# Substitutions in an antibody Fv against a DUF5615 family PIN-like protein

The target was a DUF5615 family PIN-like protein from Alphaproteobacteria.

Target sequence: MRFAIEACVPAQLAVALRAFGADVTLASGRPGMPDDEVLSGSVSRDRVLITSDKDFGELVFRDGKAAVGVVLIRFDIVFDVLADETAKRILALEGEGRGVFAVLERTSVRIRHMPG

Starting Fv, numbered sequentially along each chain: VH: EVQLQESGPSLVKPSQTLSLTCSVTGDSVTNEAWSWIRKFPGNKLEYMGYIYNDGVTNYHPSLKSRISITRDTSKNQYYLQLNSVTTEDTATYYCASSDDYVWGAGTTVTVSS VL: DIVLTQSPATLSVTPGDSVSLSCRASQSIYSDLHWYQQKSHESPRLLIKYASTLMSGIPSRFSGSGSGTDFTLSINSVETEDFGMYFCQQARKRPYTFGGGTKLEIK

The predicted pose of the binder on its target:
Amino acid sequence: MRFAIEACVPAQLAVALRAFGADVTLASGRPGMPDDEVLSGSVSRDRVLITSDKDFGELVFRDGKAAVGVVLIRFDIVFDVLADETAKRILALEGEGRGVFAVLERTSVRIRHMPG
Amino acid sequence: EVQLQESGPSLVKPSQTLSLTCSVTGDSVTNEAWSWIRKFPGNKLEYMGYIYNDGVTNYHPSLKSRISITRDTSKNQYYLQLNSVTTEDTATYYCASSDDYVWGAGTTVTVSS
Amino acid sequence: DIVLTQSPATLSVTPGDSVSLSCRASQSIYSDLHWYQQKSHESPRLLIKYASTLMSGIPSRFSGSGSGTDFTLSINSVETEDFGMYFCQQARKRPYTFGGGTKLEIK
Repeated sequence: MRFAIEACVPAQLAVALRAFGADVTLASGRPGMPDDEVLSGSVSRDRVLITSDKDFGELVFRDGKAAVGVVLIRFDIVFDVLADETAKRILALEGEGRGVFAVLERTSVRIRHMPG
Repeated sequence: EVQLQESGPSLVKPSQTLSLTCSVTGDSVTNEAWSWIRKFPGNKLEYMGYIYNDGVTNYHPSLKSRISITRDTSKNQYYLQLNSVTTEDTATYYCASSDDYVWGAGTTVTVSS
Repeated sequence: DIVLTQSPATLSVTPGDSVSLSCRASQSIYSDLHWYQQKSHESPRLLIKYASTLMSGIPSRFSGSGSGTDFTLSINSVETEDFGMYFCQQARKRPYTFGGGTKLEIK
């Protein structure tokens, strides 16, 4: 269970994932890192990217950029209990998001498989 | 091409603190998780702990009372400190990249009087 | 902690034989299993990640299979450079754990 998490996602989610035994690193070492560099870094480090930035959908499906997997969070994580619930939902994904682009809404999930 | 090299003493007396250094080249210690792993006589391997790129650590539960993993980003190094060692801590110690699956060459540490 | 049990402990073969090494997990780890090779006086080398993904530069005679709790490393037509120790490692949940190893030795 290996993830890279972007700064746009609240830190409480990283804490929750680590508490459940996941291996979570920060996706960017600096503010303002370009999205394609963030994505390529997650690939080189063999990690599923967790982000709230929808532009990663364009990188993967329009531009054909490689990804180990992407989890896109499309709701605000404002409470620790919601962070714990979101972490459980991520860890319940088949392969923990490997090979898929998962869009998490507050109560639903949409999954697309990575293009070839 | 990430490369890792362990350094430190090869002999430590019981009750002392074992201190090892891992020197990293080809990547920054702030870019991924870095680990310490040891191999006991008899070929048993143990993940001792990790330091994440945000500086947060995770330790094997059996070691958490006496292990410390730290880093120095200016030297591109990270460190193992194991307190109150016994002869059961005799092992070959490896540093390793968790993201590139690359291990250092290992350093053998004997705990003996 | 997730326990990995490797069998056999020692496997004695002649070069050219095909072999299978077993790793069993104490609970489902899905496909989160890696296989390492360690030869004498060398550091471990990753052969296969996530049960079946062969690492770049590893000969195609190595393959991995399995999911859940039962995993197999296969070597088709063992060569003399293949003798050494083989370890499985689970990457499902920290603390990551290793199997006890299988020694592949010349008969």

Every structure and effect described here was predicted computationally, and none was measured.

## 1. VH position 32

The first variant changed VH glutamate 32 to aspartate in CDR-H1. The glutamate only grazed target Thr25 and Arg45. The predicted effect was that binding became neither stronger nor weaker, so the starting design remained the current lead.

Aspartate grazed the same residues plus target Arg47, while VH Asp99 gained a salt bridge to Arg45. Shortening a marginal side chain while keeping its charge apparently mattered little.

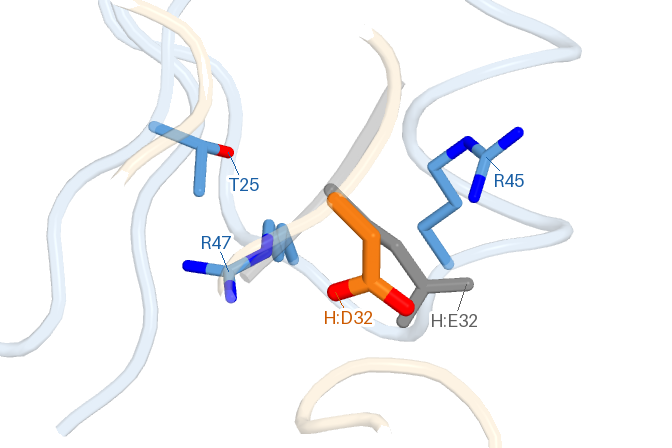
VH glutamate 32 to aspartate near target Thr25, Arg45 and Arg47, with the old side chain gray, the new one orange and target residues blue. The close-ups each come from a single predicted structure, whose polar contacts are dashed; the text follows the consensus of the predictions, so the two can differ.

## 2. VL position 32

Next came VL aspartate 32 to proline in CDR-L1. The aspartate lay close to the like charge of target Glu96. This variant was predicted to rank far below the current lead as a binder and was dropped.

The complex could not be modelled reliably, leaving no contacts to interpret. Proline restricts the backbone and lacks an amide hydrogen, so loop distortion may have outweighed any relief from repulsion.

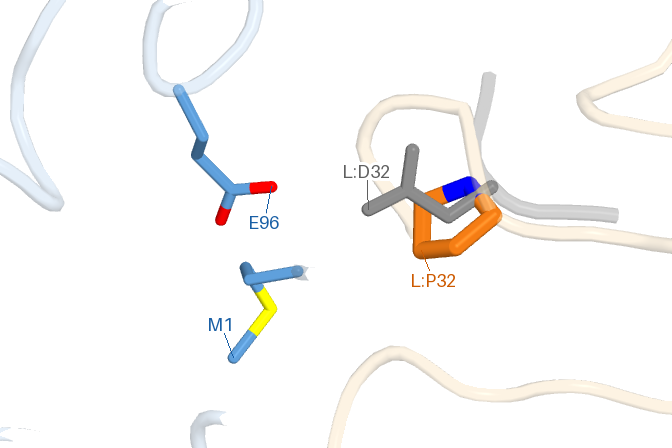
VL aspartate 32 to proline, with target Met1 and Glu96.

## 3. VH positions 52 and 99

This variant combined VH tyrosine 52 to leucine with VH aspartate 99 to tryptophan. Tyr52, in CDR-H2, rested against target Arg18, Asp23 and Val24. Asp99, in CDR-H3, formed salt bridges with target Arg2 and Arg47 and lay against Arg45. The sequence was predicted to bind far more loosely and was discarded.

No dependable binding arrangement emerged. Losing an acid among three arginines could have been costly, as could losing the aromatic ring, but the effects were inseparable.

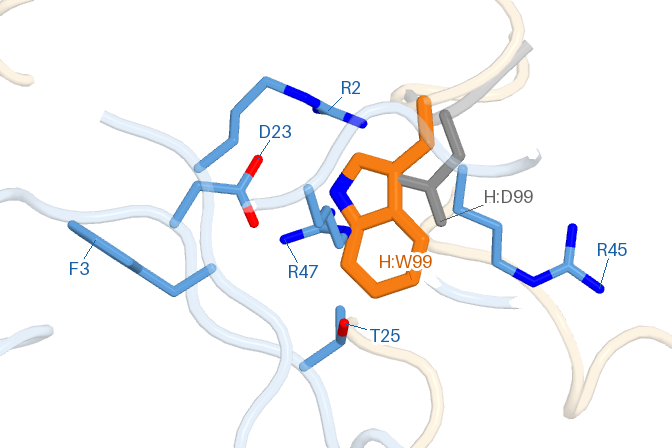
VH aspartate 99 to tryptophan, laid onto the earlier design's pose, with target residues including Arg2, Arg45 and Arg47.

## 4. VL position 94

VL arginine 94 to glutamine altered CDR-L3. The arginine made a backbone-to-backbone hydrogen bond with target Gly21, and both packed and formed a salt bridge with Asp23. The substitution was expected to make binding much tighter, and this variant became the current lead.

Glutamine kept the backbone bond and nestled against target Gly21 and Asp23, while VL Tyr96 gained a hydrogen bond to Asp23. A shorter, neutral side chain may have fitted well enough to outweigh the lost salt bridge.

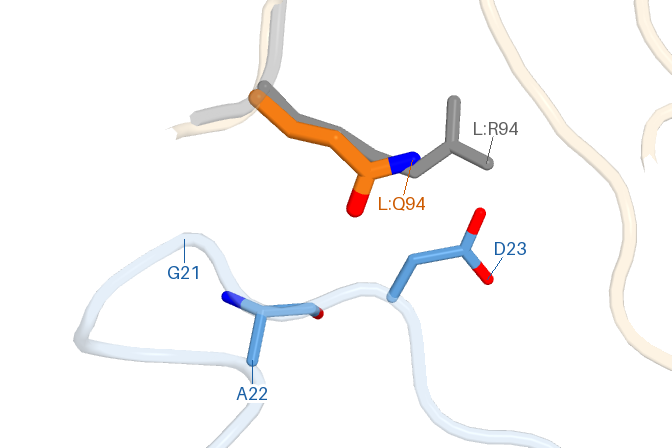
VL arginine 94 to glutamine, with target Gly21, Ala22 and Asp23.

## 5. VH position 33 and VL position 93

VH alanine 33 to serine was paired with VL lysine 93 to arginine. The alanine brushed target Thr25 and Arg47, and the lysine brushed Met1, Phe20 and Gly21. The variant was predicted to outbind the current lead, and both substitutions were carried forward.

VH Ser33 stayed in light contact, now also with target Asp23. VL Arg93 hydrogen-bonded to the backbone of target Phe20, although VL Tyr96 lost its bond to Asp23. Arginine's reach suits an exposed backbone carbonyl, but neither substitution could be credited alone.

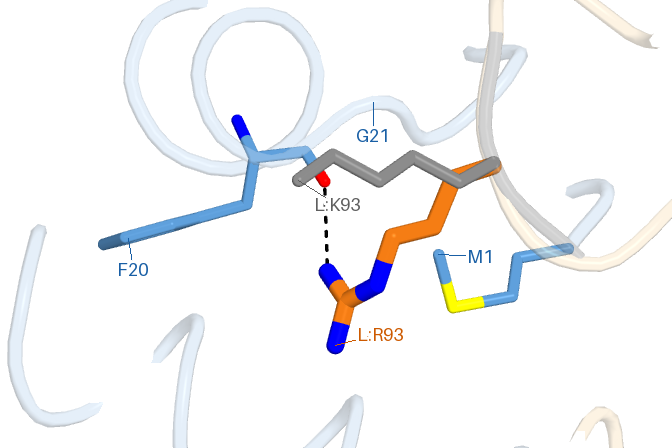
VL lysine 93 to arginine, with target Met1, Phe20 and Gly21.

## 6. VL position 50

In CDR-L2, VL tyrosine 50 to valine replaced a ring lying against target Arg98. The predicted effect was weaker binding, so the tyrosine stayed.

Valine still touched Arg98, but neighboring contacts shifted. VH Tyr101 stopped packing on target Asp46, VL Arg92 traded a backbone partner at target Leu91 for one at Met1, and VL Tyr96 regained its bond to Asp23. A small branched group probably supported arginine's flat, charged end less well than a ring.

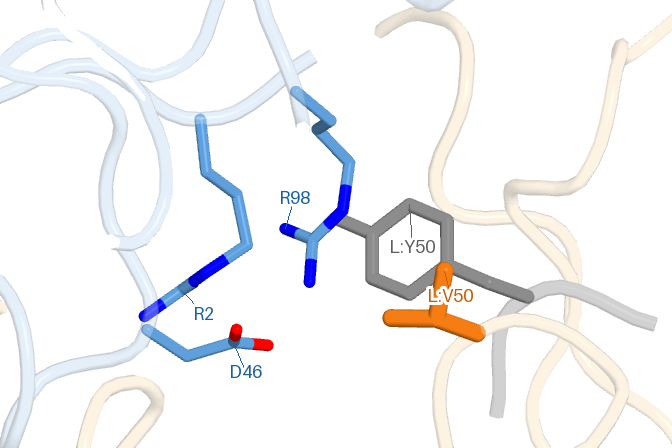
VL tyrosine 50 to valine, with target Arg2, Asp46 and Arg98.

## 7. VL position 49

VL lysine 49 to isoleucine changed a framework residue that formed a salt bridge with target Asp46 but sat near the positive Arg98. The variant was computed to rank alongside the current lead as a binder and was not adopted.

Isoleucine made no lasting target contact. VL Tyr50 picked up a hydrogen bond to Asp46, while VH Tyr101 lost its packing there and VL Arg92 its bond to target Leu91. Removing an attraction and a repulsion together may have roughly balanced out.

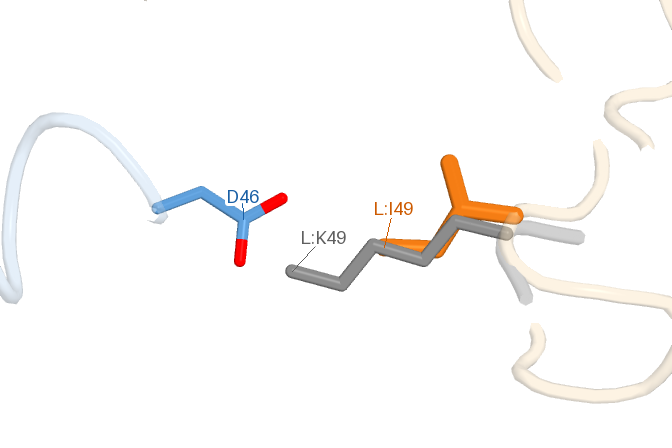
VL lysine 49 to isoleucine, with target Asp46.

## 8. VH positions 33 and 98

VH serine 33 to aspartate came with VH serine 98 to threonine. Ser33 lightly touched target Asp23, Thr25 and Arg47, while Ser98 hydrogen-bonded through its backbone to Arg2. The sequence was predicted to bind far more loosely, and both serines were retained.

VH Thr98 preserved the backbone bond. VH Asp33 packed on target Thr25 and formed a salt bridge with Arg47, but also approached the negative Asp23. VH Tyr52 and Tyr101 lost their packing on target Asp23 and Asp46, respectively. Charge repulsion was a plausible cause, though threonine's added bulk could have contributed.

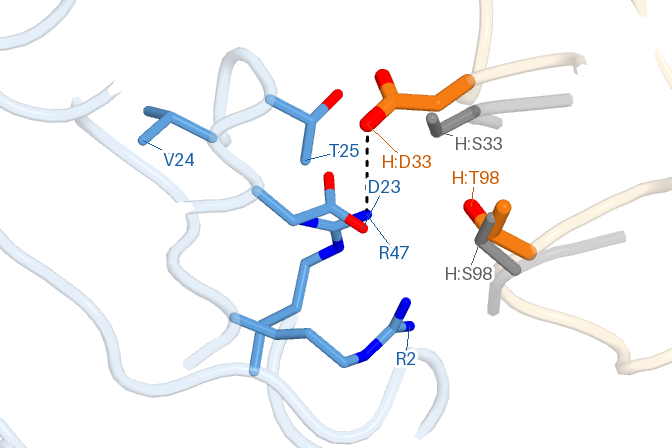
VH serine 33 to aspartate and VH serine 98 to threonine, with target residues including Arg2, Asp23, Thr25 and Arg47.

## 9. VL position 91

VL alanine 91 to glycine removed a methyl group from a CDR-L3 residue whose backbone hydrogen-bonded to that of target Met1. The substitution was expected to tighten binding, and the variant became the current lead.

Glycine kept that bond. VL Asp32 and Arg92 each added a hydrogen bond to the Met1 backbone, and Asp32 packed against target Glu96. Extra room or flexibility probably let the loops settle around the target's N-terminus.

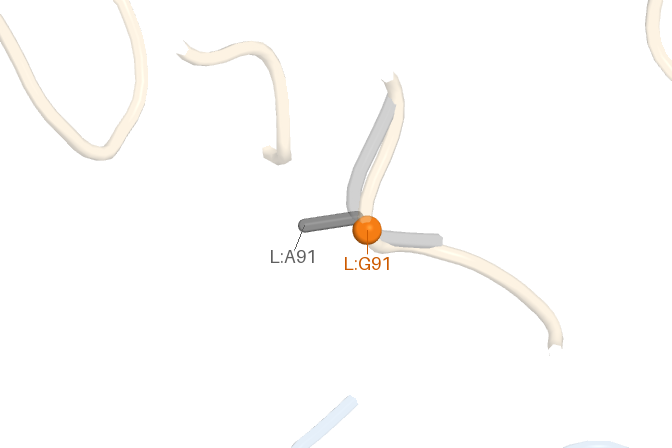
VL alanine 91 to glycine, with no target residue close enough to be drawn.

## 10. VL position 50

VL tyrosine 50 to valine was tried again, now alongside VL Gly91. The tyrosine still lay against target Arg98. The variant was predicted to underperform the current lead and was set aside.

Valine maintained contact with Arg98, and VL Lys49 packed on target Asp46, but all three contacts gained with Gly91 disappeared. A loss in both backgrounds strengthened the case for a ring here.

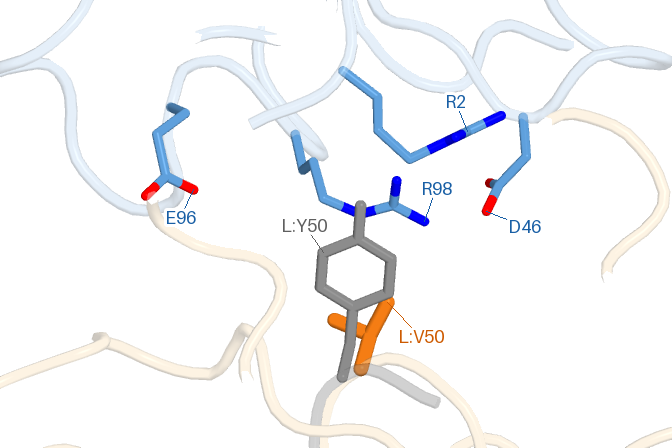
VL tyrosine 50 to valine, with target Arg2, Asp46, Glu96 and Arg98.

## 11. VL position 29

VL isoleucine 29 to tyrosine enlarged a CDR-L1 residue that scarcely reached target Glu96. The expected effect was no appreciable change in binding, and isoleucine was kept.

The tyrosine found no consistent target partner. VL Tyr30 gained packing on target Glu94, VL Asp32 lost it on Glu96, and VL Arg93 replaced VL Gln94 against target Gly21. The substitution seemed merely to redistribute nearby contacts.

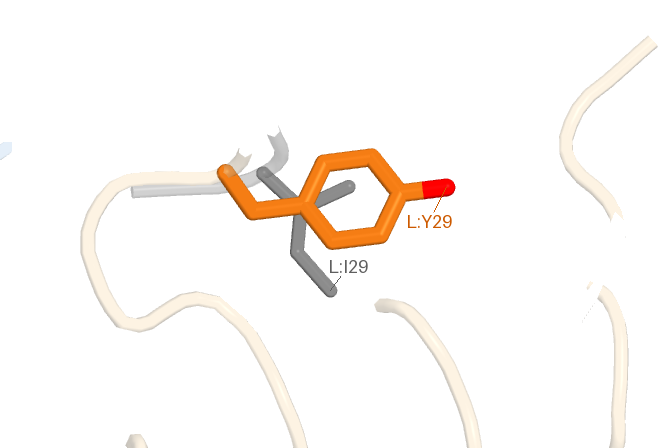
VL isoleucine 29 to tyrosine, with no target residue close enough to be drawn.

## 12. VH positions 31 and 53

VH asparagine 31 to tryptophan was combined with VH asparagine 53 to leucine. Asn31 skimmed target Arg45, whereas Asn53 packed against Thr25 and Leu26 and hydrogen-bonded to the Leu26 backbone. The variant was predicted to rank far below the current lead as a binder and went no further.

VH Trp31 touched target Gly29 and made a backbone hydrogen bond to Arg45. VH Leu53 retained only the Leu26 packing. Leucine's side chain cannot hydrogen-bond to a strand's backbone, which may explain the loss, although the bulky tryptophan could not be ruled out.

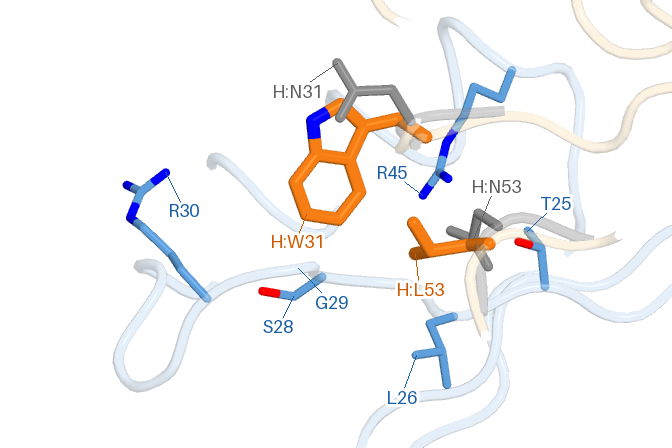
VH asparagine 53 to leucine and VH asparagine 31 to tryptophan, with target residues including Thr25, Leu26, Gly29 and Arg45.

## 13. VH positions 31 and 56

VH asparagine 31 to aspartate accompanied VH valine 56 to isoleucine. The original residues made only glancing contact with target Arg45 and Arg18, respectively. The sequence was predicted to bind about as tightly as before, and neither substitution was kept.

Both replacements remained just as peripheral. The aspartate formed no salt bridge with Arg45, so its charge probably had little to offer.

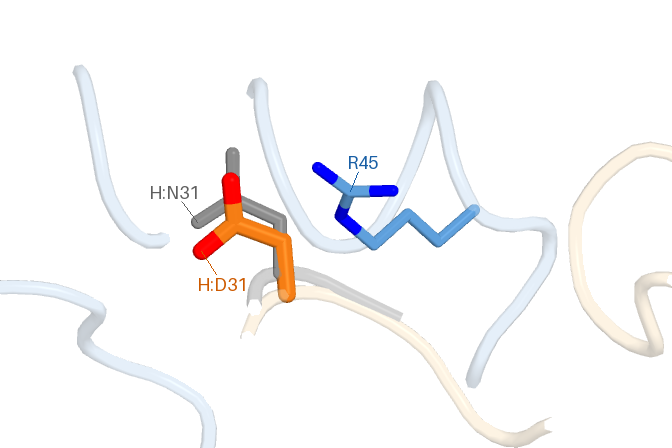
VH asparagine 31 to aspartate, with target Arg45.

## 14. VL position 50

VL tyrosine 50 to phenylalanine removed the hydroxyl from the ring resting on target Arg98. This was expected to make essentially no difference to binding, and the current lead stood.

Phenylalanine also packed on Arg98. Together with the valine variants, this suggested that the aromatic ring mattered and the hydroxyl was dispensable.

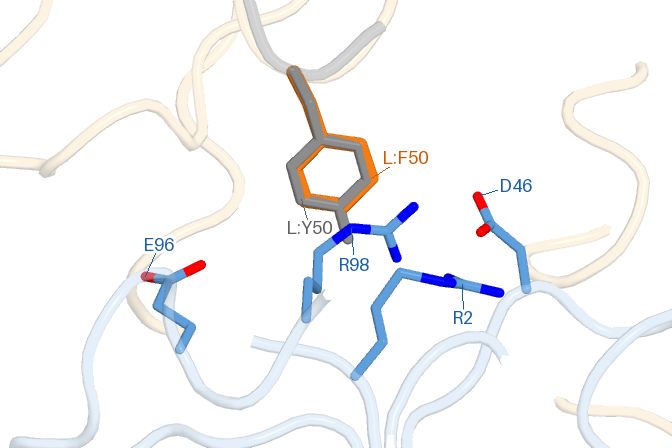
VL tyrosine 50 to phenylalanine, with target Arg2, Asp46, Glu96 and Arg98.

## 15. VH position 33

VH serine 33 to threonine added a methyl group to a residue in faint contact with target Asp23, Thr25 and Arg47. The variant was predicted to roughly match the current lead, so serine remained.

Threonine hydrogen-bonded to Asp23 and Arg47 and packed on Asp23, but VH Asp99 now lay near that same target acid. The added repulsion may have offset the new bonds.

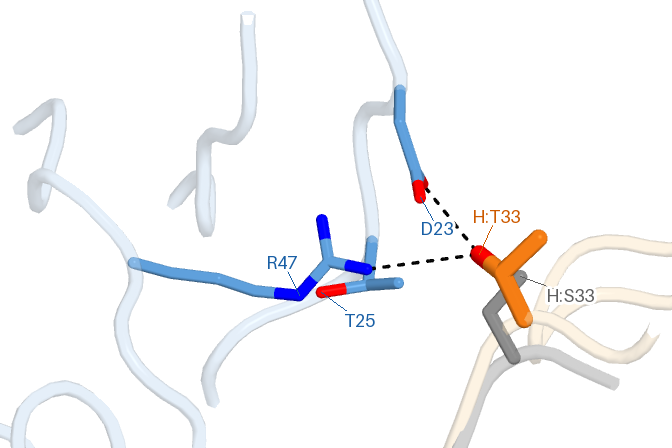
VH serine 33 to threonine, with target Asp23, Thr25 and Arg47.

## 16. VH position 56

VH valine 56 to aspartate introduced a charge in CDR-H2, where valine just reached target Arg18. The computed effect was weaker binding, and valine was retained.

Aspartate formed a salt bridge with Arg18, so the contacts alone did not explain the result. VH Asp54 already paired with that arginine, and a second acid may have cost more in repulsion and lost hydration than it returned.

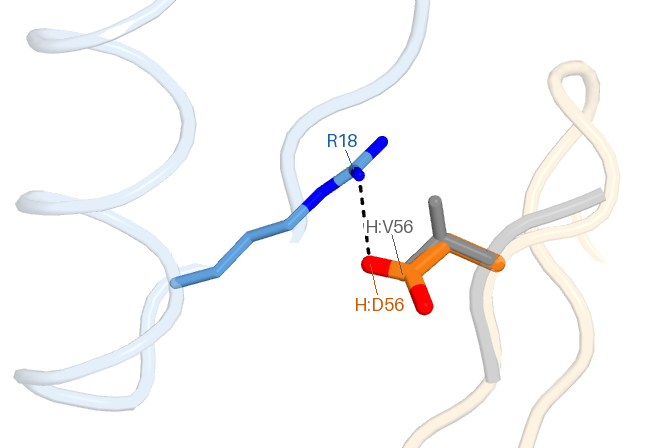
VH valine 56 to aspartate, with target Arg18.

## 17. VH position 52 and VL position 96

VH tyrosine 52 to histidine was paired with VL tyrosine 96 to tryptophan. In the current lead, Tyr52 packed against target Arg18 and Asp23, and Tyr96 again hydrogen-bonded to Asp23. The variant was expected to rank far below the current lead as a binder and was rejected.

VH His52 kept those contacts and added packing and a hydrogen bond with target Val24, while VH Val56 packed on Arg18. VL Trp96 touched Asp23 without hydrogen-bonding, and VL Gln94 lost its packing there. Disruption around Asp23 was plausible, but neither substitution was tested alone.

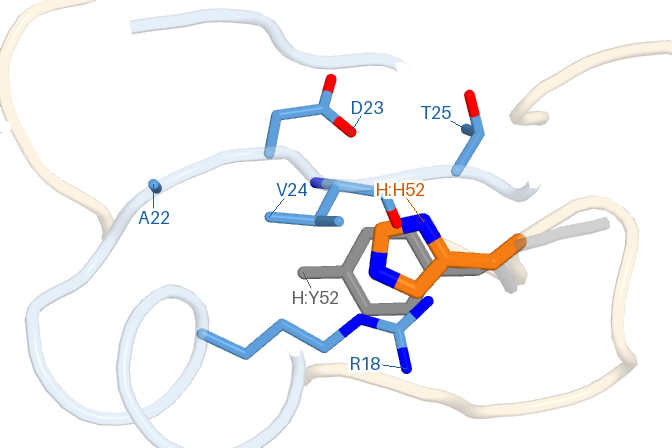
VH tyrosine 52 to histidine, with target residues including Arg18, Asp23 and Val24.

## The final design and what the target favors

The best design was variant 9, carrying VH Ser33 and VL Gly91, Arg93 and Gln94. Its interface was modelled with confidence, and it was predicted to bind far more strongly than the starting Fv.

Final sequence: VH: EVQLQESGPSLVKPSQTLSLTCSVTGDSVTNESWSWIRKFPGNKLEYMGYIYNDGVTNYHPSLKSRISITRDTSKNQYYLQLNSVTTEDTATYYCASSDDYVWGAGTTVTVSS VL: DIVLTQSPATLSVTPGDSVSLSCRASQSIYSDLHWYQQKSHESPRLLIKYASTLMSGIPSRFSGSGSGTDFTLSINSVETEDFGMYFCQQGRRQPYTFGGGTKLEIK

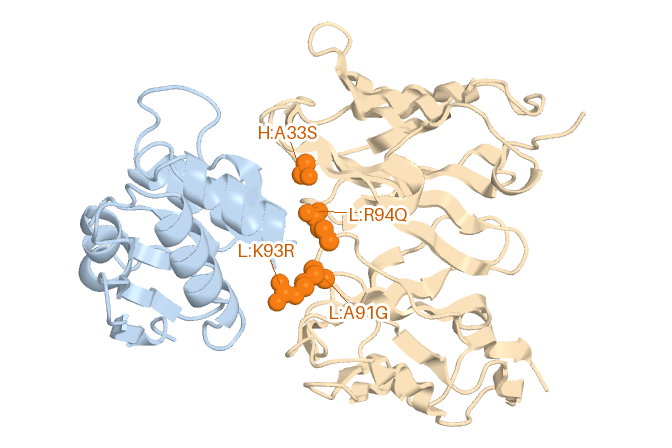
The final complex, with the target pale blue, the binder pale orange and side chains that differ from the start shown as orange spheres.

The predictions favored glycine at VL 91, where CDR-L3 bonded to the backbone of target Met1, and glutamine over arginine at VL 94, beside target Gly21 and Asp23. Target Arg98 was best met by an aromatic ring at VL 50. VH Ser33 and VL Arg93 were supported only as a pair.

The modelled interface also rested on acids at VH 54 and 99, facing target Arg18 and Arg2/Arg47, and on VL Arg92 facing target Glu96. VH Asn53 bonded to the target's Leu26 backbone and VH Ser98 to Arg2, while tyrosines at VH 52, VL 96 and VH 101 engaged target Arg18, Asp23 and Asp46. Evidence for these came from contacts or paired substitutions.

The predictions argued against proline at VL 32, valine at VL 50, aspartate at VH 56 and, less certainly, aspartate at VH 33. On this densely charged surface, they favored close fit and preserved backbone hydrogen bonds over extra salt bridges.